The target is a C-type lectin domain-containing protein from the zebra mussel, Dreissena polymorpha.

Target sequence: MRLIIVLSFVVSQCIVSYQQSMTRCPDGWVYFRQSCYQFADEMKFSLTEATHHCSSRHAHLAKVESKAEDLFLQDFAGRLYKHVPDHTFANSFWLGGTDSNIEGIWTWYSDDSDLIYTSWPQGHPGPTGDHQDCLILFAPNNYQWYDFECEILAHPLCEIELNVEAAAVVIG

The site spans strands and loops. The target's strands supply the aromatic F138, Y146 and F148 and the acidic D133 and E149, while its loops contribute residues such as F89, H124, P140, N141 and I152. The binder is a nanobody, numbered sequentially along its chain rather than by an antibody convention.

Starting nanobody: QVQLVESGGGLVQPRGSLRLSCAASGFISSFIYVSWYRQAPGKEREMVSTIYPKVGYTNYSDSVKGRFTISRDNAKNTVYLHMNSLKPEDTAVYYCNAESLYENPWGQGTQVTVSS

Modelled complex:
């Protein structure tokens, strides 16, 4: 009984961990630090259409909260197009950042939280009142952050957090 | 609705220079980008250079980097391609292309011929 219970518990823990690792991300999604990402590079959408695409897959447009996450997204996006000699705007991806609610105040569309981590190049985001209210990973300049009108067409970048978000919220 | 008109092509000797113009019927500052493409006989159209007016960024294909310069004049609604150190391999029809929120127009093209 005691040995069977201990062995069963250990096997159960291994199976759960193994299944979580093997089924953690949907097919074609990329795992990084407790999140799954979809670089939906077969589609071009406005910000609104990209949001609906991610929602239909139980995801949201990517929310970049750390330098490690930012560098991962930049590196992976660049490697998707490593065989293309010139990365054009057509290779750019939507992130979930916006200042549409209050001009100059950037928030994540999925939860209205403020952008704490930012990665804007010098001179960006642009001047207030230019109607460039949406955040793009801009392919022509190494997938750095740029602000553009929300109506332009770009690839969705979707994210699913794997249960780490709930644990962090409970502690804080 | 937005029209692009290229000009400035012609015959030039190797190591010579040309300036191509892409005149727009709309405001250059409202475009996401303006690009120069070229197509040589029997080859696919390829990107040469692009300017992104809204973000102040320019780039170039490896084949022209250091020889060609893209620029704009907002008052004239014109994008320029300054071509220096021209080679016979630069012989092509050069097209300008732009994207705005509603349109992705192309010009009719201008022939550049670099004599061998």
């Amino acid at each position: 009984m005691r040995l069977i219970i201990v062995l069963s518990f250990v096997v159960s823990q291994c199976i759960v961990s193994y299944q979580q690792s093997m089924t953690r991300c949907p097919d074609g999604w990329v795992y990084f630090r407790q999140s799954c990402y979809q670089f939906a590079d077969e589609m071009k959408f406005s910000l609104t259409e990209a949001t609906h695409h991610c929602s239909s897959r139980h995801a949201h447009l990517a929310k970049v909260e750390s330098k490690a996450e930012d560098l991962f997204l930049q590196d992976f996006a660049g490697r998707l197009y490593k065989h293309v000699p010139d990365h054009t705007f057509a290779n750019s991806f939507w992130l979930g950042g916006t200042d549409s609610n209050i001009e100059g105040i950037w928030t994540w569309y999925s939860d209205d939280s403020d952008l704490i981590y930012t990665s804007w190049p010098q001179g960006h985001p642009g001047p207030t009142g230019d109607h460039q209210d949406c955040l793009i990973l801009f392919a022509p300049n190494n997938y750095q952050w740029y602000d553009f009108e929300c109506e332009i067409l770009a690839h969705p970048l979707c994210e699913i957090e794997l249960n780490v978000e709930a644990a962090a919220v409970v502690i804080g | 609705q937005v029209q692009l008109v290229e000009s400035g092509g012609g015959l030039v000797q190797p190591r010579g220079s040309l300036r191509l113009s892409c005149a727009a019927s709309g405001f250059i500052s409202s475009f996401i980008y303006v690009s120069w493409y070229r197509q040589a006989p029997g080859k696919e159209r390829e990107m040469v250079s692009t300017i992104y007016p809204k973000v102040g960024y320019t780039n170039y294909s490896d084949s022209v980097k250091g020889r060609f310069t893209i620029s704009r004049d907002n008052a004239k609604n014109t994008v320029y391609l300054h071509m220096n150190s021209l080679k016979p391999e630069d012989t092509a029809v050069y097209y300008c292309n732009a994207e705005s929120l509603y349109e992705n127009p192309w010009g009719q093209g201008t022939q550049v011929t670099v004599s061998s």

At the outset, the binder's CDR2 loop covers the aromatic patch and its surroundings with Y52, V55 and Y57, and its K54 forms a salt bridge with target E149. Binder I32 in CDR1 and L101 in CDR3 both rest against target I152, and framework M47 meets target D86.

Every structure and binding effect described here is computed, not measured. Each mutant is made from, and compared with, the best design so far, called the parent sequence.

## Mutant 1: L101S

L101S, in CDR3, is predicted to weaken binding. The leucine lies against target E151 and I152, and with serine the nanobody cannot be placed reliably. In this setting, a small polar side chain probably cannot replace the leucine's nonpolar contact. The parent sequence keeps L101.

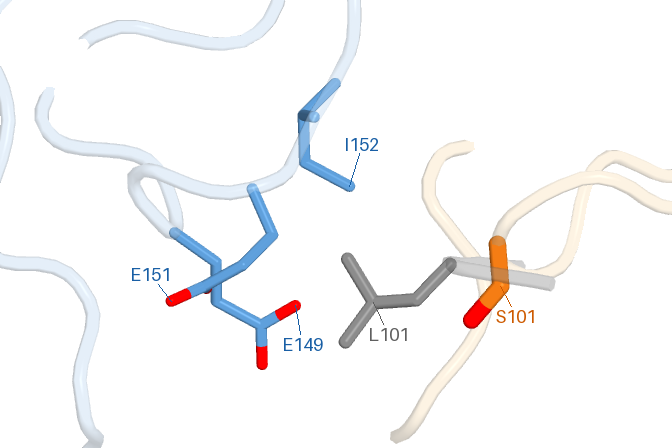
L101S beside target E149, E151 and I152, with the old side chain in gray, the new one in orange and target residues in blue. Dashes in these pictures mark polar contacts in a single prediction; only those that persist from model to model count as bonds in the text.

## Mutant 2: I32R/Y57W

I32R/Y57W brings a large predicted loss and is dropped. In the parent sequence, I32 touches target F89 and I152, while Y57 lies against target F138, P140 and N141. Arginine brings charge to a nonpolar contact, and tryptophan needs more room than tyrosine. Either could be responsible, and there is no trustworthy model of the mutant complex to consult.

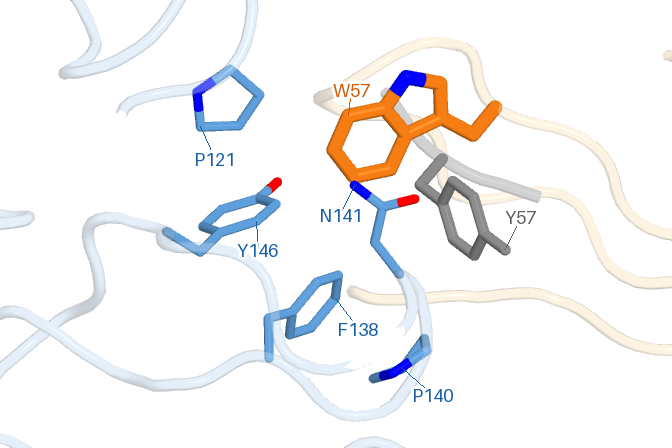
Y57W near target F138, P140, N141 and Y146.

## Mutant 3: I32A/N59D/L101I

I32A/N59D/L101I, which alters all three CDRs, is predicted to weaken binding greatly. Alanine shortens the side chain that meets target F89 and I152, aspartate adds charge near target P140, and isoleucine reshapes the contact with target E151 and I152. The bound arrangement becomes uncertain, and the effects cannot be separated. None of the mutations is kept.

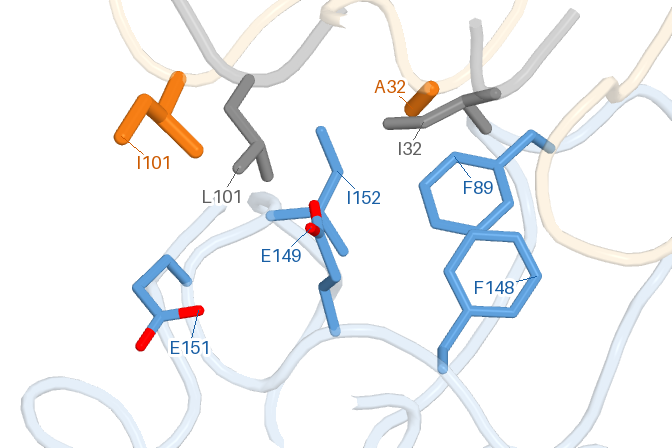
I32A and L101I with target F89, F148, E149, E151 and I152.

## Mutant 4: N59E

N59E, in CDR2, gives a large predicted loss and is discarded. The asparagine only grazes target P140, so its contacts do not explain why the mutant lacks a well-defined placement. Extra negative charge may be unwelcome at a site that already carries several acidic residues.

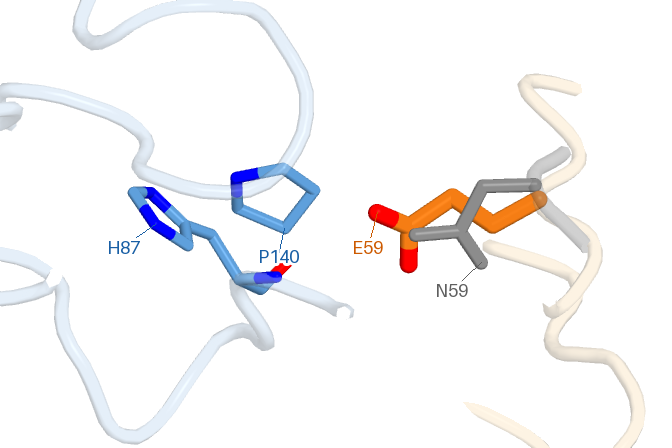
N59E laid onto the parent sequence's pose, near target H87 and P140.

## Mutant 5: Y52R

With Y52R, also in CDR2, predicted binding falls sharply. The tyrosine ring sits against target F138 and P140, whereas the arginine mutant has no dependable fit. A flexible, charged side chain is probably a poor substitute for a flat ring on this nonpolar surface, and Y52 stays.

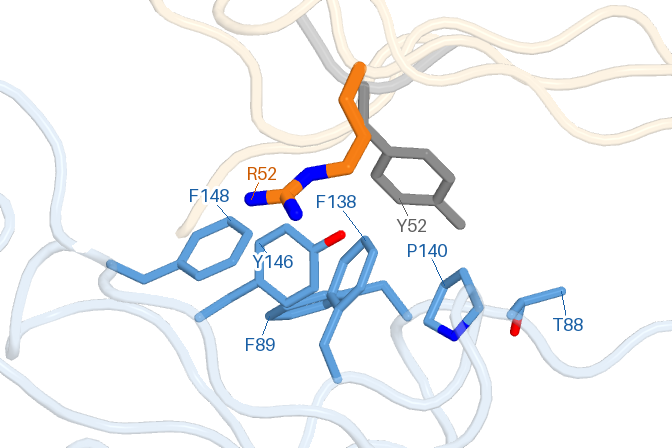
Y52R laid onto the parent sequence's pose, among target F89, F138, P140, Y146 and F148.

## Mutant 6: Y57F

Y57F is predicted to strengthen binding. Removing the hydroxyl costs this CDR2 residue its hydrogen bond to the backbone of target P140, but the ring still meets target F138, P140 and N141. The ring therefore seems to be the useful part. A hydroxyl must shed water to enter an interface, and its hydrogen bond may not repay that cost here. This mutant becomes the parent sequence.

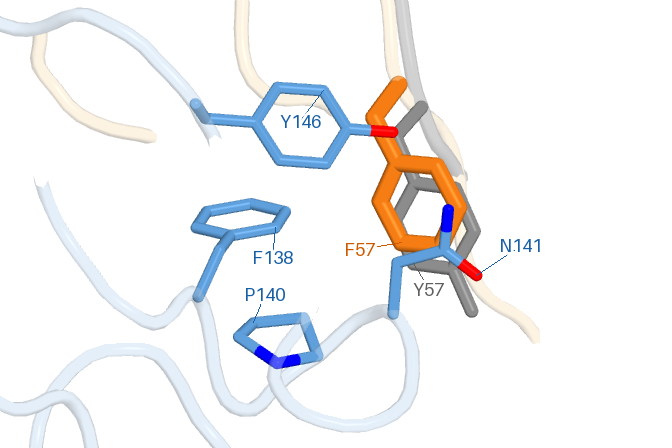
Y57F beside target F138, P140, N141 and Y146.

## Mutant 7: I32L/F57W

I32L/F57W produces a large predicted loss and is set aside. Both positions stay hydrophobic, yet the nanobody no longer has a clear placement. Shape may matter: leucine branches differently from the isoleucine touching target F89 and I152, and tryptophan may crowd target F138, P140 and N141. Tryptophan also appears in mutant 2, but in neither case alone.

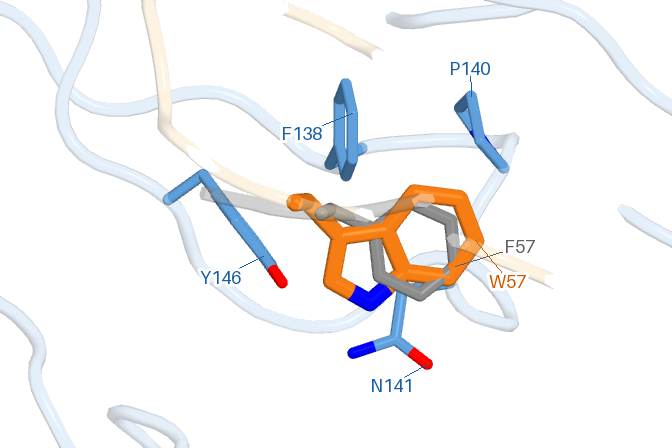
F57W with target F138, P140, N141 and Y146.

## Mutant 8: I32W/F57Q/L101K

I32W/F57Q/L101K is predicted to weaken binding severely. It adds bulk beside target F89, removes the ring lying on target F138 and P140, and puts a charge next to target I152. Lysine could in principle pair with target E151, but the modelled complex is too uncertain to show this. The parent sequence is unchanged.

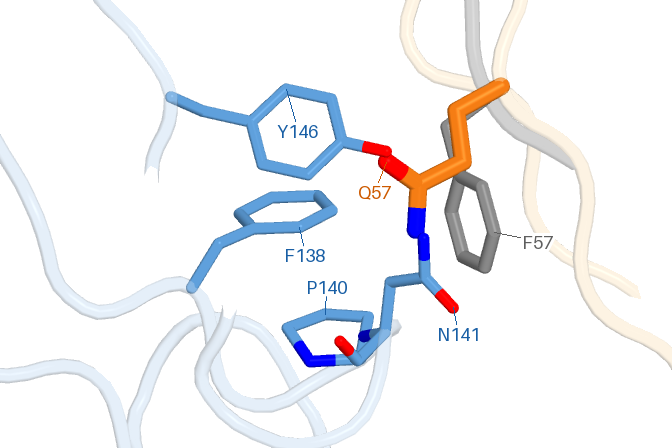
F57Q laid onto the parent sequence's pose, beside target F138, P140, N141 and Y146.

## Mutant 9: I32S/V55I/N59D

The result for I32S/V55I/N59D is a predicted loss. Binder S32 hydrogen-bonds to target E149 and still touches I152, but gives up F89, which binder Y33 now meets. Binder I55 keeps valine's backbone hydrogen bond to target H124 and its contacts with Y146 and F148, and also reaches F138. Binder D59 only brushes target H87 and P140, and binder K54 loses a backbone hydrogen bond to target Q132.

New contacts do not guarantee a gain. The polar residue at 32 or the charge at 59 may outweigh them, and the mutant is not kept.

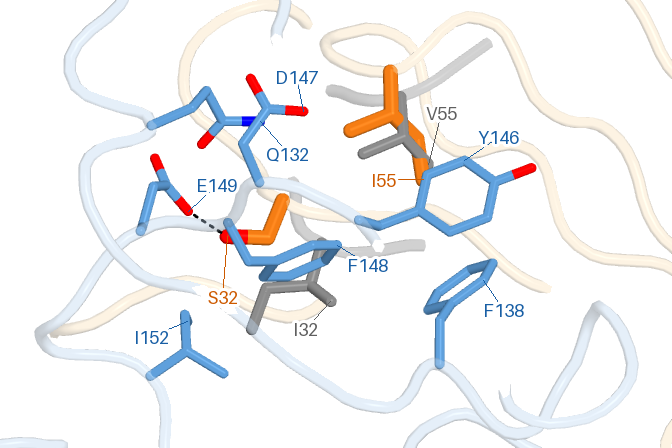
V55I and I32S among target Q132, F138, Y146, F148, E149 and I152.

## Mutant 10: Y33F/F57I

Y33F/F57I leads to a large predicted loss and is rejected. Binder Y33, in CDR1, only skims target F89, whereas F57 rests on target F138, P140 and N141. Losing the flat ring at 57 is thus the likelier cause, although the paired mutations and the lack of a reliable structure leave this open.

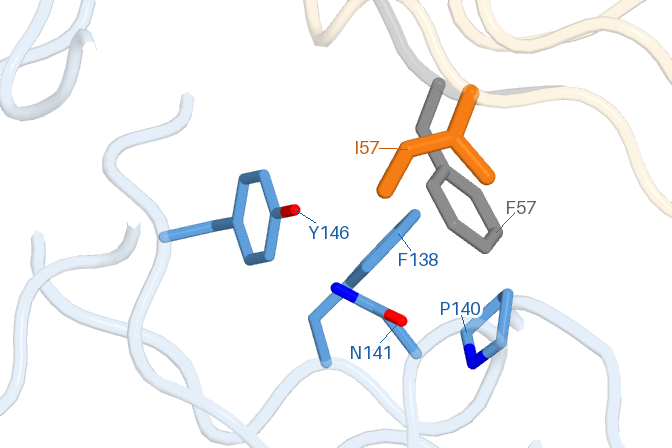
F57I near target F138, P140, N141 and Y146.

## Mutant 11: S29E

S29E leaves predicted binding essentially unchanged. Neither serine nor glutamate at this CDR1 position makes lasting contact with the target. Set beside N59E, this suggests that the cost of a negative charge depends on where it sits. The parent sequence retains S29.

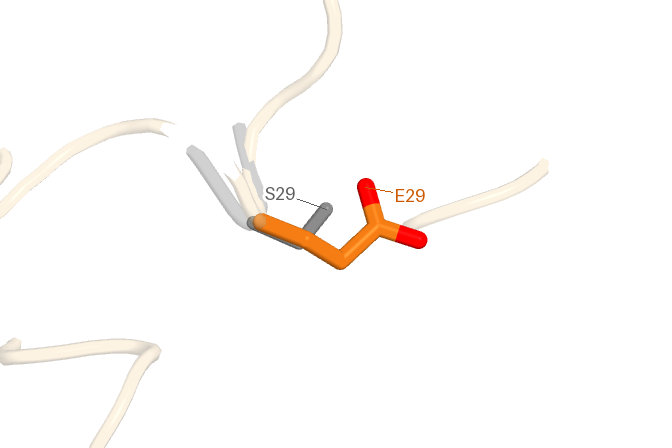
S29E, with no target residue close enough to be drawn.

## Mutant 12: I32W/V55G/F57Y

I32W/V55G/F57Y is predicted to weaken binding greatly. The nanobody shifts, and W32 leaves target F89 for F148 and E149 while still touching I152. Binder Y57 hydrogen-bonds to target H124 and N141 but no longer rests on P140. Glycine, having no side chain, gives up valine's contacts with target Y146 and F148.

Binder K54 gains other contacts but loses its salt bridge to target E149, and L101 parts from target I152. The new hydrogen bonds apparently fail to compensate, and the parent sequence stands.

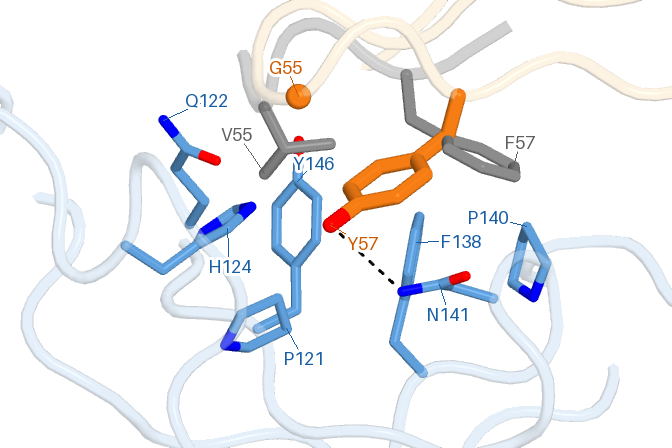
F57Y and V55G with target H124, F138, P140, N141 and Y146.

## Mutant 13: S30R/P53F

S30R/P53F yields a predicted gain. Neither position, in CDR1 and CDR2 respectively, holds a contact with the target before or after. Nearby, binder I32 moves from target F89 to F148 and E149, Y33 settles against target F89, and K54 loses its backbone hydrogen bond to target Q132.

The benefit may be indirect, through altered loop shape or arginine's long-range attraction to an acidic site. Neither mutation can be credited alone, and both enter the parent sequence.

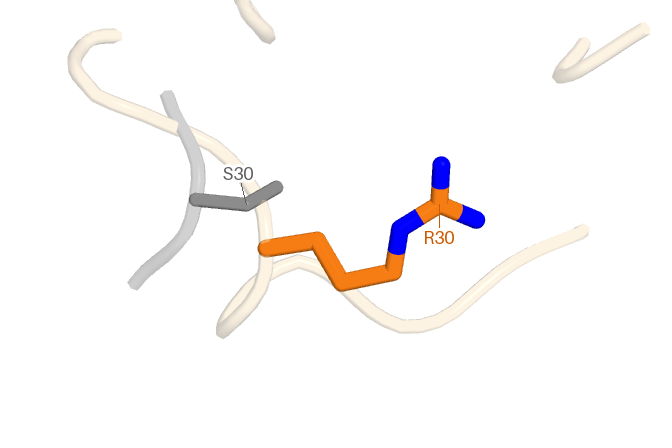
S30R, with no target residue near enough to be shown.

## Mutant 14: Y33S/V34M/L101S

Y33S/V34M/L101S is predicted to strengthen binding. The nanobody repositions, and neither S33 nor M34 in CDR1 makes persistent contact. Where L101 lay against target E149, E151 and I152, serine touches target L153 and hydrogen-bonds to its backbone. With the Y33 ring gone, binder I32 returns from target F148 and E149 to F89. Binder E99 in CDR3 also meets F89 and hydrogen-bonds to the backbone of target A90.

L101S alone is a predicted loss in the starting nanobody, so its effect seems to depend on the surrounding sequence and the pose. All three mutations are carried forward.

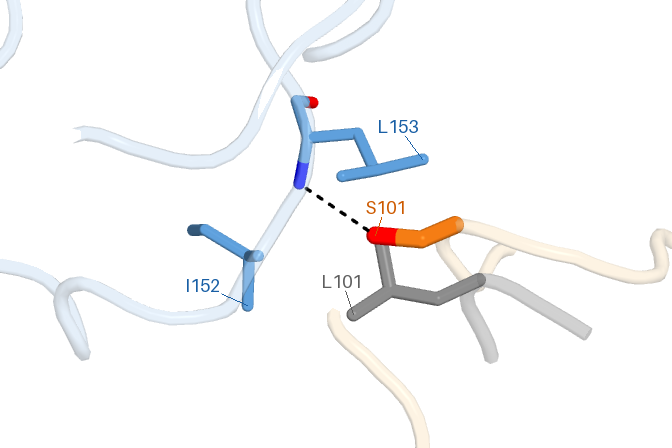
L101S near target I152 and L153, with the previous binder laid onto the new pose.

## Mutant 15: K54Y/V55K/S101L

K54Y/V55K/S101L causes a large predicted loss and is not adopted. Tyrosine cannot form the salt bridge that K54 now makes with target D133. Lysine at 55 puts a charge where valine meets target H124, Y146 and F148, and leucine lacks the hydroxyl that S101 offers near target L153. No convincing bound arrangement emerges, and any of these could contribute.

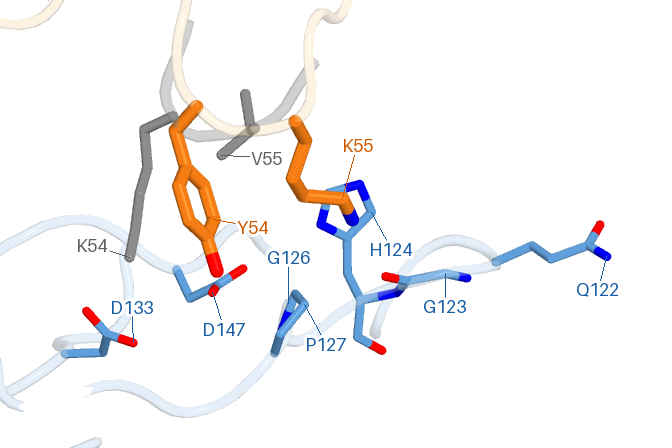
K54Y and V55K laid onto the parent sequence's pose, near target H124, D133 and D147.

## The resulting design

The best design is mutant 14, which carries S30R/Y33S/V34M/P53F/Y57F/L101S. It is predicted to bind far more strongly than the starting nanobody, and its interface is modelled with confidence.

Final sequence: QVQLVESGGGLVQPRGSLRLSCAASGFISRFISMSWYRQAPGKEREMVSTIYFKVGFTNYSDSVKGRFTISRDNAKNTVYLHMNSLKPEDTAVYYCNAESSYENPWGQGTQVTVSS

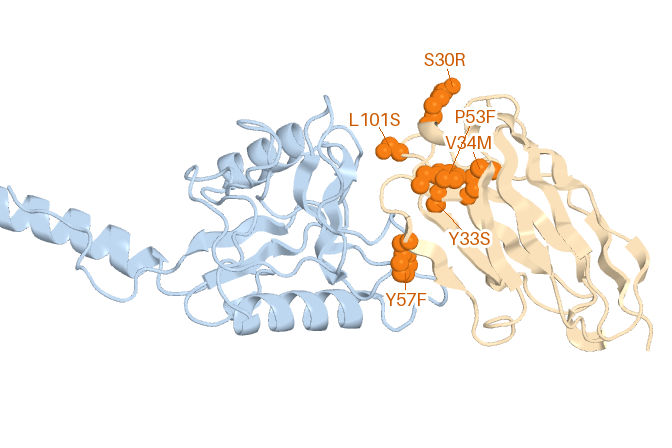
The whole final complex, with the target in pale blue, the binder in pale orange and side chains that differ from the start as orange spheres.

## What this target wants from a binder

The predictions favor a largely nonpolar CDR2 face: aromatic Y52 and F57 on target F138 and P140, and compact V55 against target H124, Y146 and F148. Single mutations support tyrosine over arginine at 52 and phenylalanine over tyrosine at 57. Beside them, binder K54 offers a positive charge to target D133.

On evidence from combined mutations, the predictions also favor isoleucine at binder position 32, against target F89. In the final pose, CDR3 contributes hydrogen-bonding side chains: E99 bonds to target T88 and the A90 backbone, and S101 to the backbone of target L153, on which binder Y102 also rests. Serine at 101 is favored only alongside the other retained mutations.

The predictions argue against arginine at 52 and glutamate at 59. Less certainly, they disfavor replacing I32 or K54, putting glycine or lysine at 55, and using an oversized or nonaromatic side chain at 57.